Side-chain substitutions in a minibinder against UPF0235 protein PSM7751_01956

The target is UPF0235 protein PSM7751_01956, from Rhodobacterales.

Target sequence: MAAKLPDLTHLAHPGREIATRVTPKASRDRIAEGEDGTLRVHVTAVPEDGKANEAVRKILAKSLGLAKTRLVLIRGQTSREKVFRIDD

Starting binder sequence: SYKNYRSMNDVKEAVEEAYDEVLEIIKGDPEAVAEAKEFLKEFRTDMKNIKEGYGGKNLRGMMEDAVDTAEFAMEDAEEVRDAVLEKLAQ

Computed backbone of the complex, before any changes:
């Protein structure tokens, strides 16, 4: 069954910072908005060698309706708590 | 959910109970029952992977991941339940 990702296009503003909490090695890719505005993100990718980071960037970009290159990981390279900035 | 669970078993019990309730509601829809059971199986696998991934370290992080996983599993159950209830209302 194909993963259903939420429509987060309302967040897709240049300069906006998107705070996430990431769970790697999950059964499915998922995104949900948390109560504090932090996105809860699950990816099937393993955490090693930046694989989870790229998987998060891919599905987050899809949910935002943006090209992946517009999302820059600015904090949390090796942490489950990651922040991406929307460029342009 | 904001509940302060004390163990992985507490989280699992809460999800299992919720799924028992949903399965009773949807029992007349075999496809929905199969789907809910598959989601519960996924939840069980995710909880196992979380526990193994932390290896007895960082209890706080493990519980945060477990609660988050439970919330997704509950959303899955609610979606199946709501879809069946919508069909019955037609």
């Amino acid at each position: 069954m194909a993963a259903k990702l939420p429509d987060l296009t309302h967040l897709a503003h240049p300069g906006r910072e998107i705070a996430t909490r990431v769970t790697p090695k999950a059964s499915r890719d998922r995104i949900a908005e948390g109560e504090d505005g932090t996105l809860r993100v699950h990816v099937t990718a393993v955490p090693e060698d930046g694989k989870a980071n790229e998987a998060v960037r891919k599905i987050l970009a899809k949910s935002l309706g943006l090209a992946k290159t517009r999302l820059v990981l600015i904090r949390g390279q090796t942490s489950r708590e990651k922040v991406f900035r929307i460029d342009d | 959910s904001y509940k302060n669970y004390r163990s992985m078993n507490d989280v699992k019990e809460a999800v299992e109970e919720a799924y028992d309730e949903v399965l009773e509601i949807i029992k007349g829809d075999p496809e929905a029952v199969a789907e809910a059971k598959e989601f519960l199986k996924e939840f069980r696998t995710d909880m196992k992977n979380i526990k193994e991934g932390y290896g007895g370290k960082n209890l706080r992080g493990m519980m945060e991941d477990a609660v988050d996983t439970a919330e997704f599993a509950m959303e899955d159950a609610e979606e199946v339940r709501d879809a069946v209830l919508e069909k019955l209302a037609q």

Every structure and every effect on binding described here is a computed prediction, not a measurement.

Mutant 1. D65Q and F72Q, both in the binder's third helix, give a large predicted loss against the starting design, which remains the reference. In that design D65 forms salt bridges with target R21 and R80, while F72 lies against target strand residues R30, I31, A32 and H42. The mutant cannot be placed reliably on the target. Glutamine removes a charge at one site and an aromatic ring at the other, and either could be responsible.

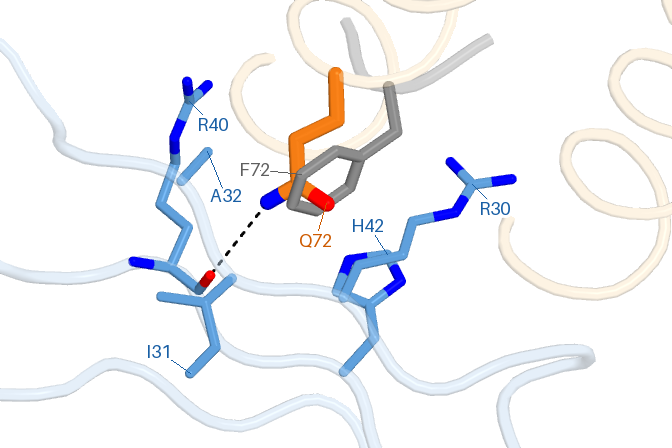
F72Q is shown beside target R30, I31, A32, R40 and H42, with the old side chain gray, the new one orange and target residues blue. Here and below, any dashes link polar atoms that lie close in one sampled model; the discussion ignores those that don't recur across predictions.

Mutant 2. D68R, in helix 3, brings a predicted gain. The aspartate forms a salt bridge with target R40, whereas the arginine rests against R40 despite their like charges, so local electrostatics do not explain the result. Elsewhere, binder K3 gains a salt bridge with target E35, and binder E64 no longer sits close to the like charge of target E81, which suggests an indirect benefit. The D68R design becomes the reference.

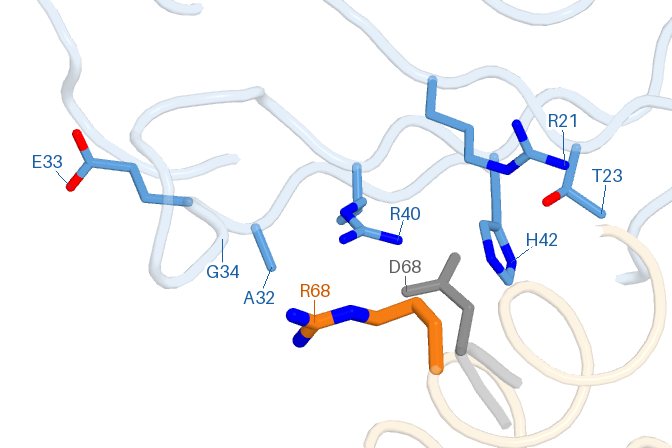
D68R is shown with target residues including A32, R40 and H42.

Mutant 3. With D65K, the predicted loss is large. Binder D65 pairs with target R21 and R80, and with lysine in its place no dependable binding mode emerges. The likely reason is that a positive charge between two arginines turns attraction into repulsion.

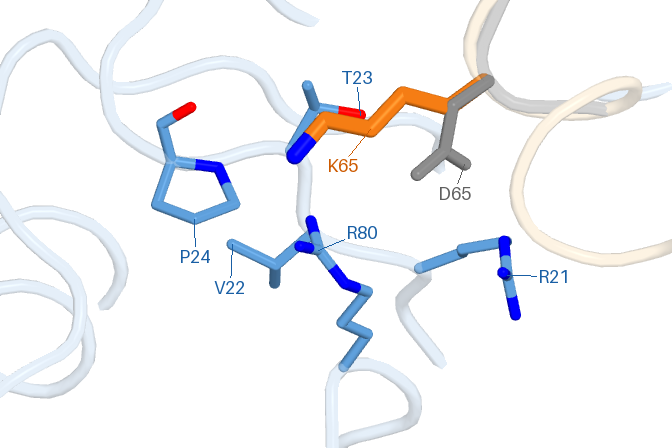
D65K is overlaid on the reference pose near target R21, T23 and R80.

Mutant 4. R60K and G61D, neighbours in helix 3, produce a predicted loss. Position 60 makes no lasting contact with the target as either residue. The backbone of G61 hydrogen bonds to target R21, whereas D61 merely leans on that arginine. The salt bridges from binder K3 to target E35 and from binder E64 to target R21 also disappear.

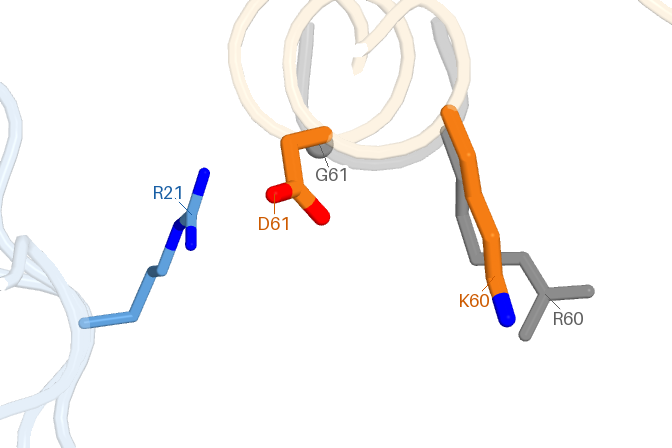
G61D and R60K are shown with target R21.

Mutant 5. G61D alone gives a predicted loss, so it does not need R60K to do harm. The backbone hydrogen bond to target R21 gives way to a glancing contact. Binder K3 and E64 again lose their salt bridges, and binder I50 leaves target T23. An acid beside an arginine looks attractive, but glycine's lack of a side chain may be what lets the helix approach closely.

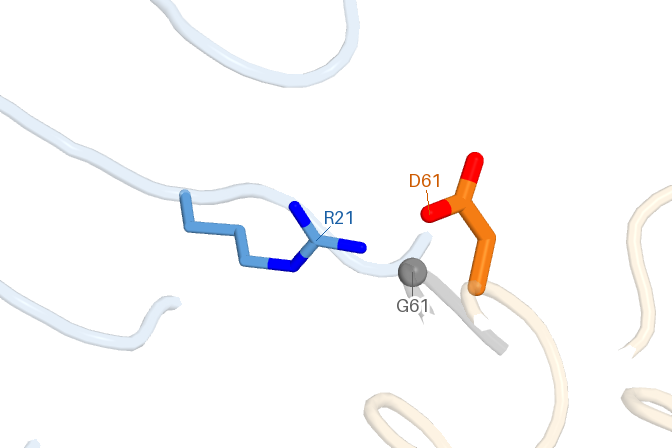
G61D is shown next to target R21.

Mutant 6. Combining K3R, in a loop near the binder's N-terminus, with D65K leads to a large predicted loss. In the reference K3 pairs with target E35, and D65 with target R21 and R80; the mutant has no trustworthy placement. D65K alone has a similar effect, so little can be learned about K3R.

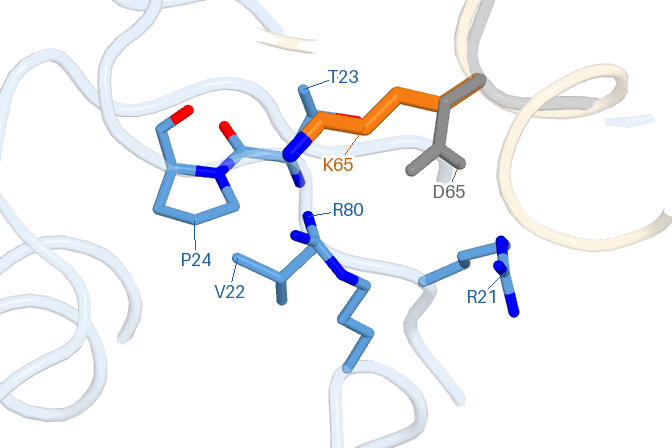
D65K is superimposed on the reference pose, with target R21, V22, T23, P24 and R80.

Mutant 7. F39M in helix 2, together with the reversion R68D, results in a predicted loss. F39 lies against target R28, while the methionine touches target M1 instead. D68 recovers its salt bridge with target R40, but binder K3 and I50 lose their contacts, and the backbone of binder F72 loses its hydrogen bond to target R30. The result agrees with mutant 2 in disfavoring aspartate at 68, although F39M may contribute.

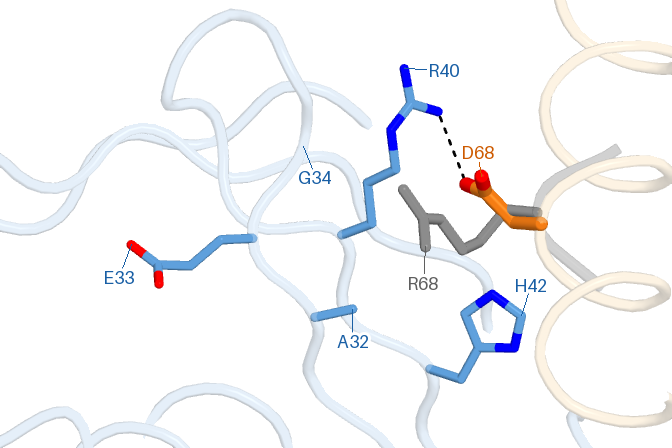
R68D is shown among target A32, E33, G34, R40 and H42.

Mutant 8. Pairing G53A in helix 2 with G61D yields a predicted loss. G53 only grazes target R80, and the alanine has no persistent contact. D61 now forms a salt bridge with target R80, and binder E64 gains one with target R40. These new pairs apparently fail to make up for the missing backbone bond to target R21 and the lost contacts of binder K3 and I50.

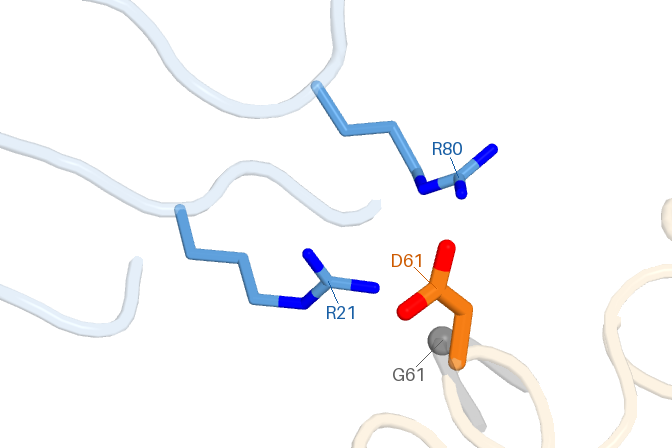
G61D is shown with target R21 and R80.

Mutant 9. D46Y, in helix 2, causes a large predicted loss. The aspartate hydrogen bonds to both the backbone and the side chain of S27 in a target loop, and with tyrosine the complex is too uncertain to assign contacts. A short carboxylate can accept both bonds at once, an arrangement that a bulky ring probably cannot reproduce.

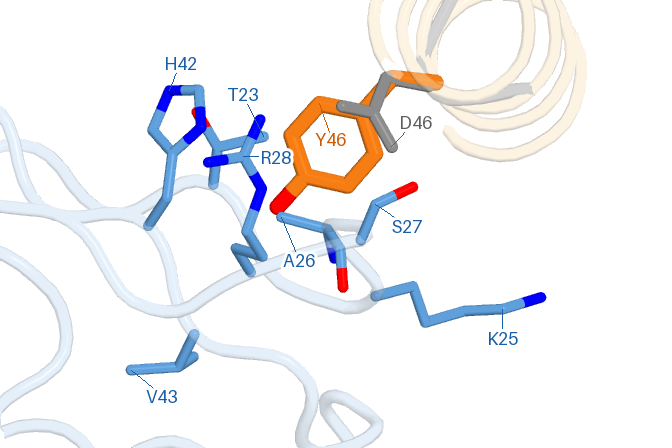
D46Y is laid onto the reference pose, near target residues including K25, A26, S27 and R28.

Mutant 10. For F72T, a large loss is predicted. In the reference, the phenylalanine covers target R30, A32 and H42, and its backbone hydrogen bonds to R30. The threonine mutant finds no convincing fit, plausibly because a small, polar side chain leaves this strand surface uncovered.

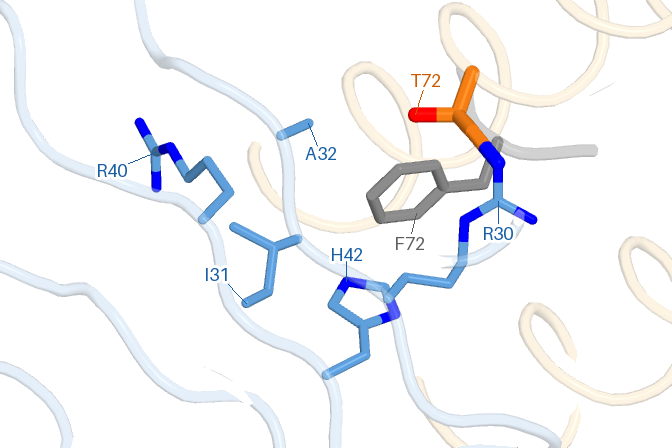
F72T is shown against target R30, I31, A32, R40 and H42.

Mutant 11. F72M also gives a large predicted loss, with no reliable arrangement to replace the ring's contacts with target R30, A32 and H42. Methionine is sizeable and hydrophobic, so those properties alone seem insufficient. The patch may need the flat, rigid face of a ring.

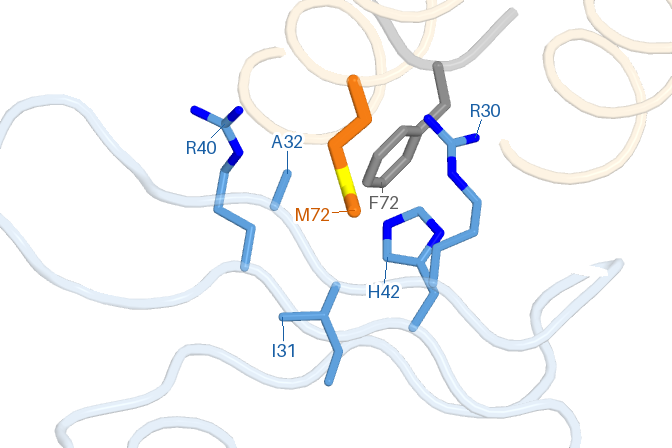
F72M is shown facing target R30, I31, A32, R40 and H42.

Mutant 12. T45Y in helix 2 and R68K in helix 3 deliver a large predicted gain. T45 only brushes target S27, whereas the tyrosine packs against it. K68 keeps the contact with target R40 without the close approach of like charges. Fuller packing and reduced repulsion could both help, and their shares cannot be separated. The gain comes even though binder K3 loses its salt bridge and binder F72 its backbone bond. Both substitutions pass into the new reference.

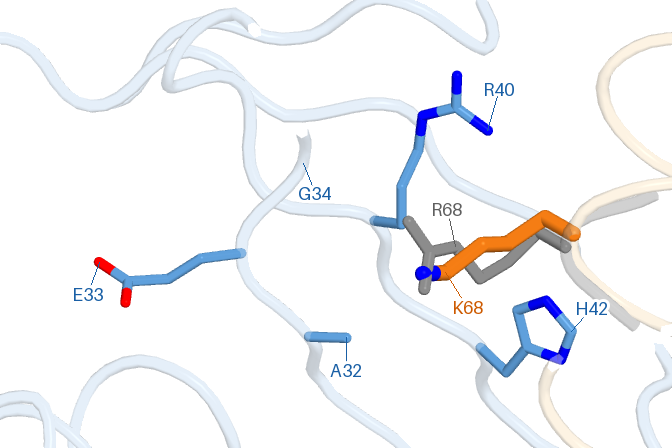
R68K is shown near target A32, E33, G34, R40 and H42.

Mutant 13. Y45F, which removes the tyrosine hydroxyl, carries a predicted loss. Both rings rest on target S27, so the local contacts do not explain the difference. Further away, binder Y54 loses its hydrogen bond to target R80, and binder E35 comes to touch target M1. The hydroxyl may influence how helix 2 sits, and Y45 stays.

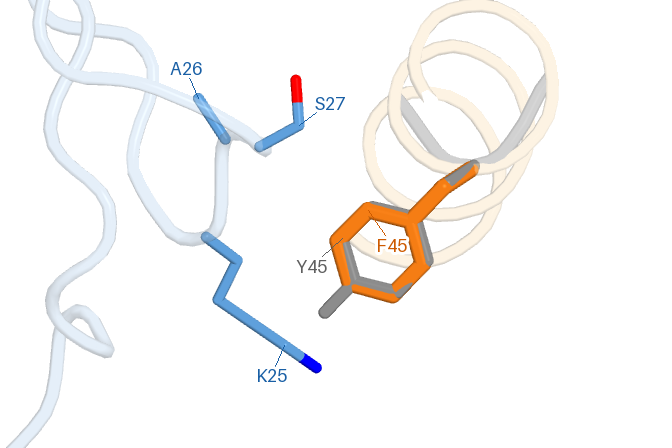
Y45F is shown beside target K25, A26 and S27.

Mutant 14. G61E with F72V amounts to a large predicted loss, and the binder's position becomes uncertain. The pair alters both the glycine that bonds to target R21 and the ring that covers target R30, A32 and H42. Each site has already been sensitive to a single substitution, so both may contribute.

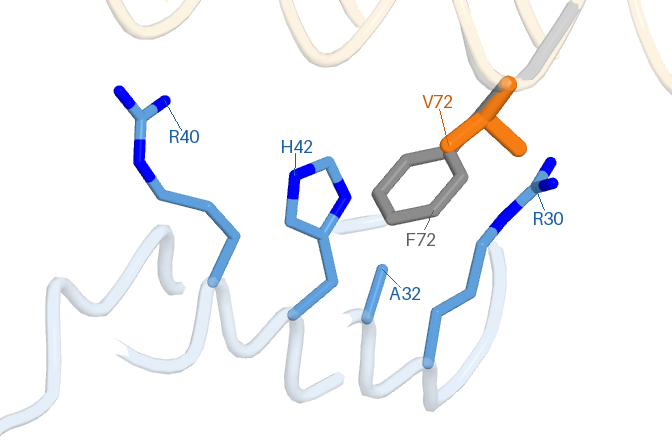
F72V is overlaid on the reference pose with target R30, A32, R40 and H42.

Mutant 15. D46L incurs a large predicted loss. Leucine is branched much like aspartate, but its side chain cannot hydrogen bond to target S27, and no credible complex is modelled. Taken with D46Y, this suggests that the loop needs a polar partner with the right geometry.

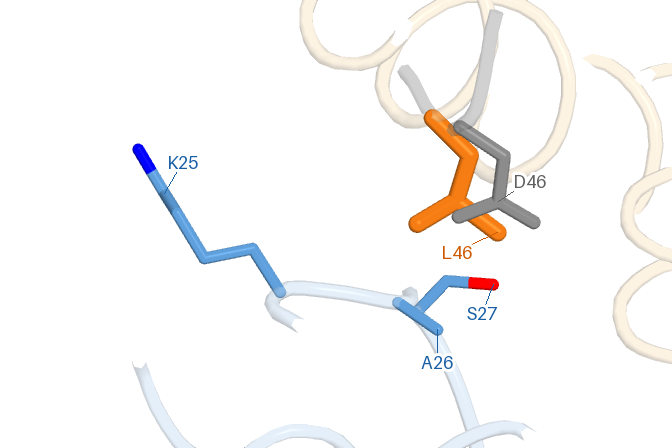
D46L is placed on the reference pose beside target K25, A26 and S27.

Mutant 16. When D46E and Y54S are made together in helix 2, the predicted loss is large. In the reference D46 holds target S27, while Y54 hydrogen bonds to target R21 and R80 and lies against the latter. The mutant has no well-defined placement. Glutamate may be too long for the loop, or serine too short to reach the arginines, but neither is tested alone.

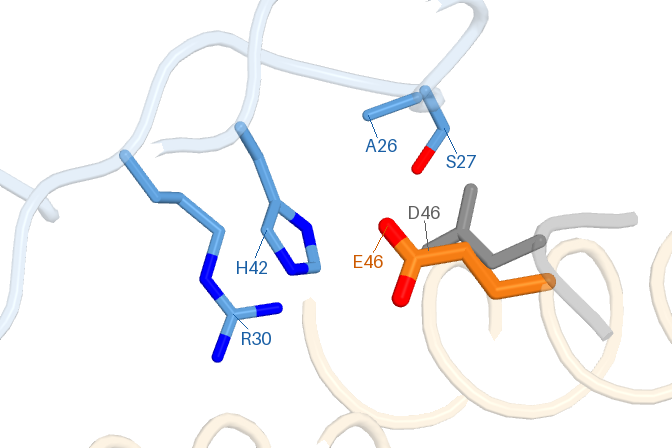
D46E is shown with target A26, S27, R30 and H42.

Mutant 17. E42Q and D46S give a large predicted loss, again with no dependable complex. Binder E42 normally touches target S27 and forms a salt bridge with target R28, one helical turn from the bonds between D46 and S27. Neutralizing both acids probably loosens the hold on this loop. Every other replacement of D46 also fares badly, so the cost of E42Q itself is unknown.

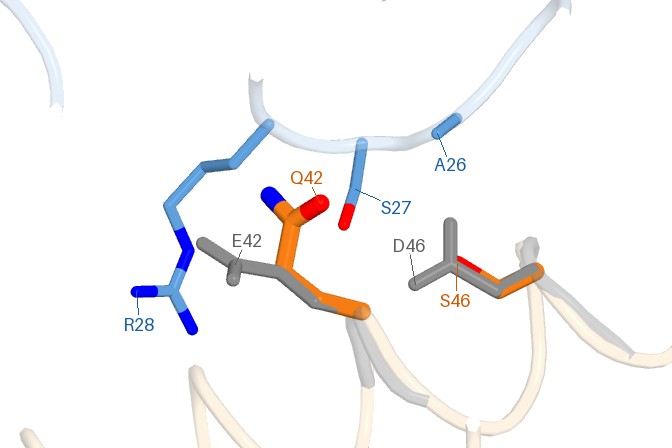
E42Q and D46S are superimposed on the reference pose near target A26, S27 and R28.

Mutant 18. R6K and K68Q produce a predicted gain. Binder loop position 6 has no stable target contact before or after. Q68 rests on target R40 as the lysine does, but carries no charge. Binder K3 regains its salt bridge with target E35, binder D65 regains one with target R80, and binder F72 extends its contact to target I31. A neutral neighbour plausibly suits R40, though a contribution from R6K cannot be excluded. Both substitutions are kept.

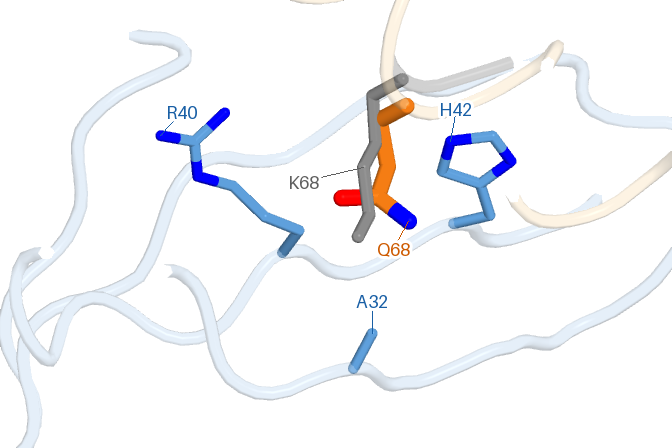
K68Q is shown alongside target A32, R40 and H42.

Mutant 18 is the best design overall. It differs from the start by R6K, T45Y and D68Q, which together give a large predicted gain and a confidently modelled interface.

Final binder sequence: SYKNYKSMNDVKEAVEEAYDEVLEIIKGDPEAVAEAKEFLKEFRYDMKNIKEGYGGKNLRGMMEDAVQTAEFAMEDAEEVRDAVLEKLAQ

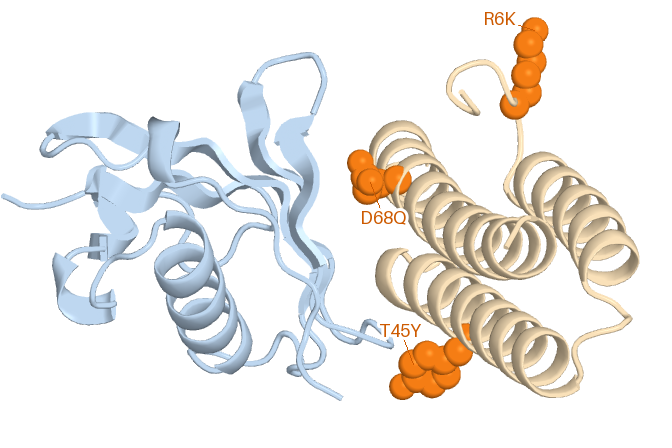
The whole final complex is shown with the target pale blue, the binder pale orange and the side chains that differ from the start as orange spheres.

The predictions favor a binder that meets this arginine-rich target with well-placed acids and aromatic rings. On helix 2, they favor aspartate at 46 to hydrogen bond with target S27, and tyrosine rather than phenylalanine at 45 to pack against it. Binder F39 and E42 engage target R28, and Y54 engages target R21 and R80, although none of the three is tested alone. On helix 3, they favor glycine at 61 beside target R21, aspartate at 65 between target R21 and R80, and phenylalanine at 72 over target R30, I31, A32 and H42. Binder E75, D76 and E79, never substituted, add salt bridges with target R30, R28 and K4.

Extra negative charge is not automatically useful. Position 68 does best in a design with neutral glutamine against target R40, and aspartate at 61 or 68 is disfavored even when it forms a salt bridge. Above all, the predictions argue against replacing D46, reversing the charge at 65, or exchanging the ring at 72 for a non-aromatic side chain.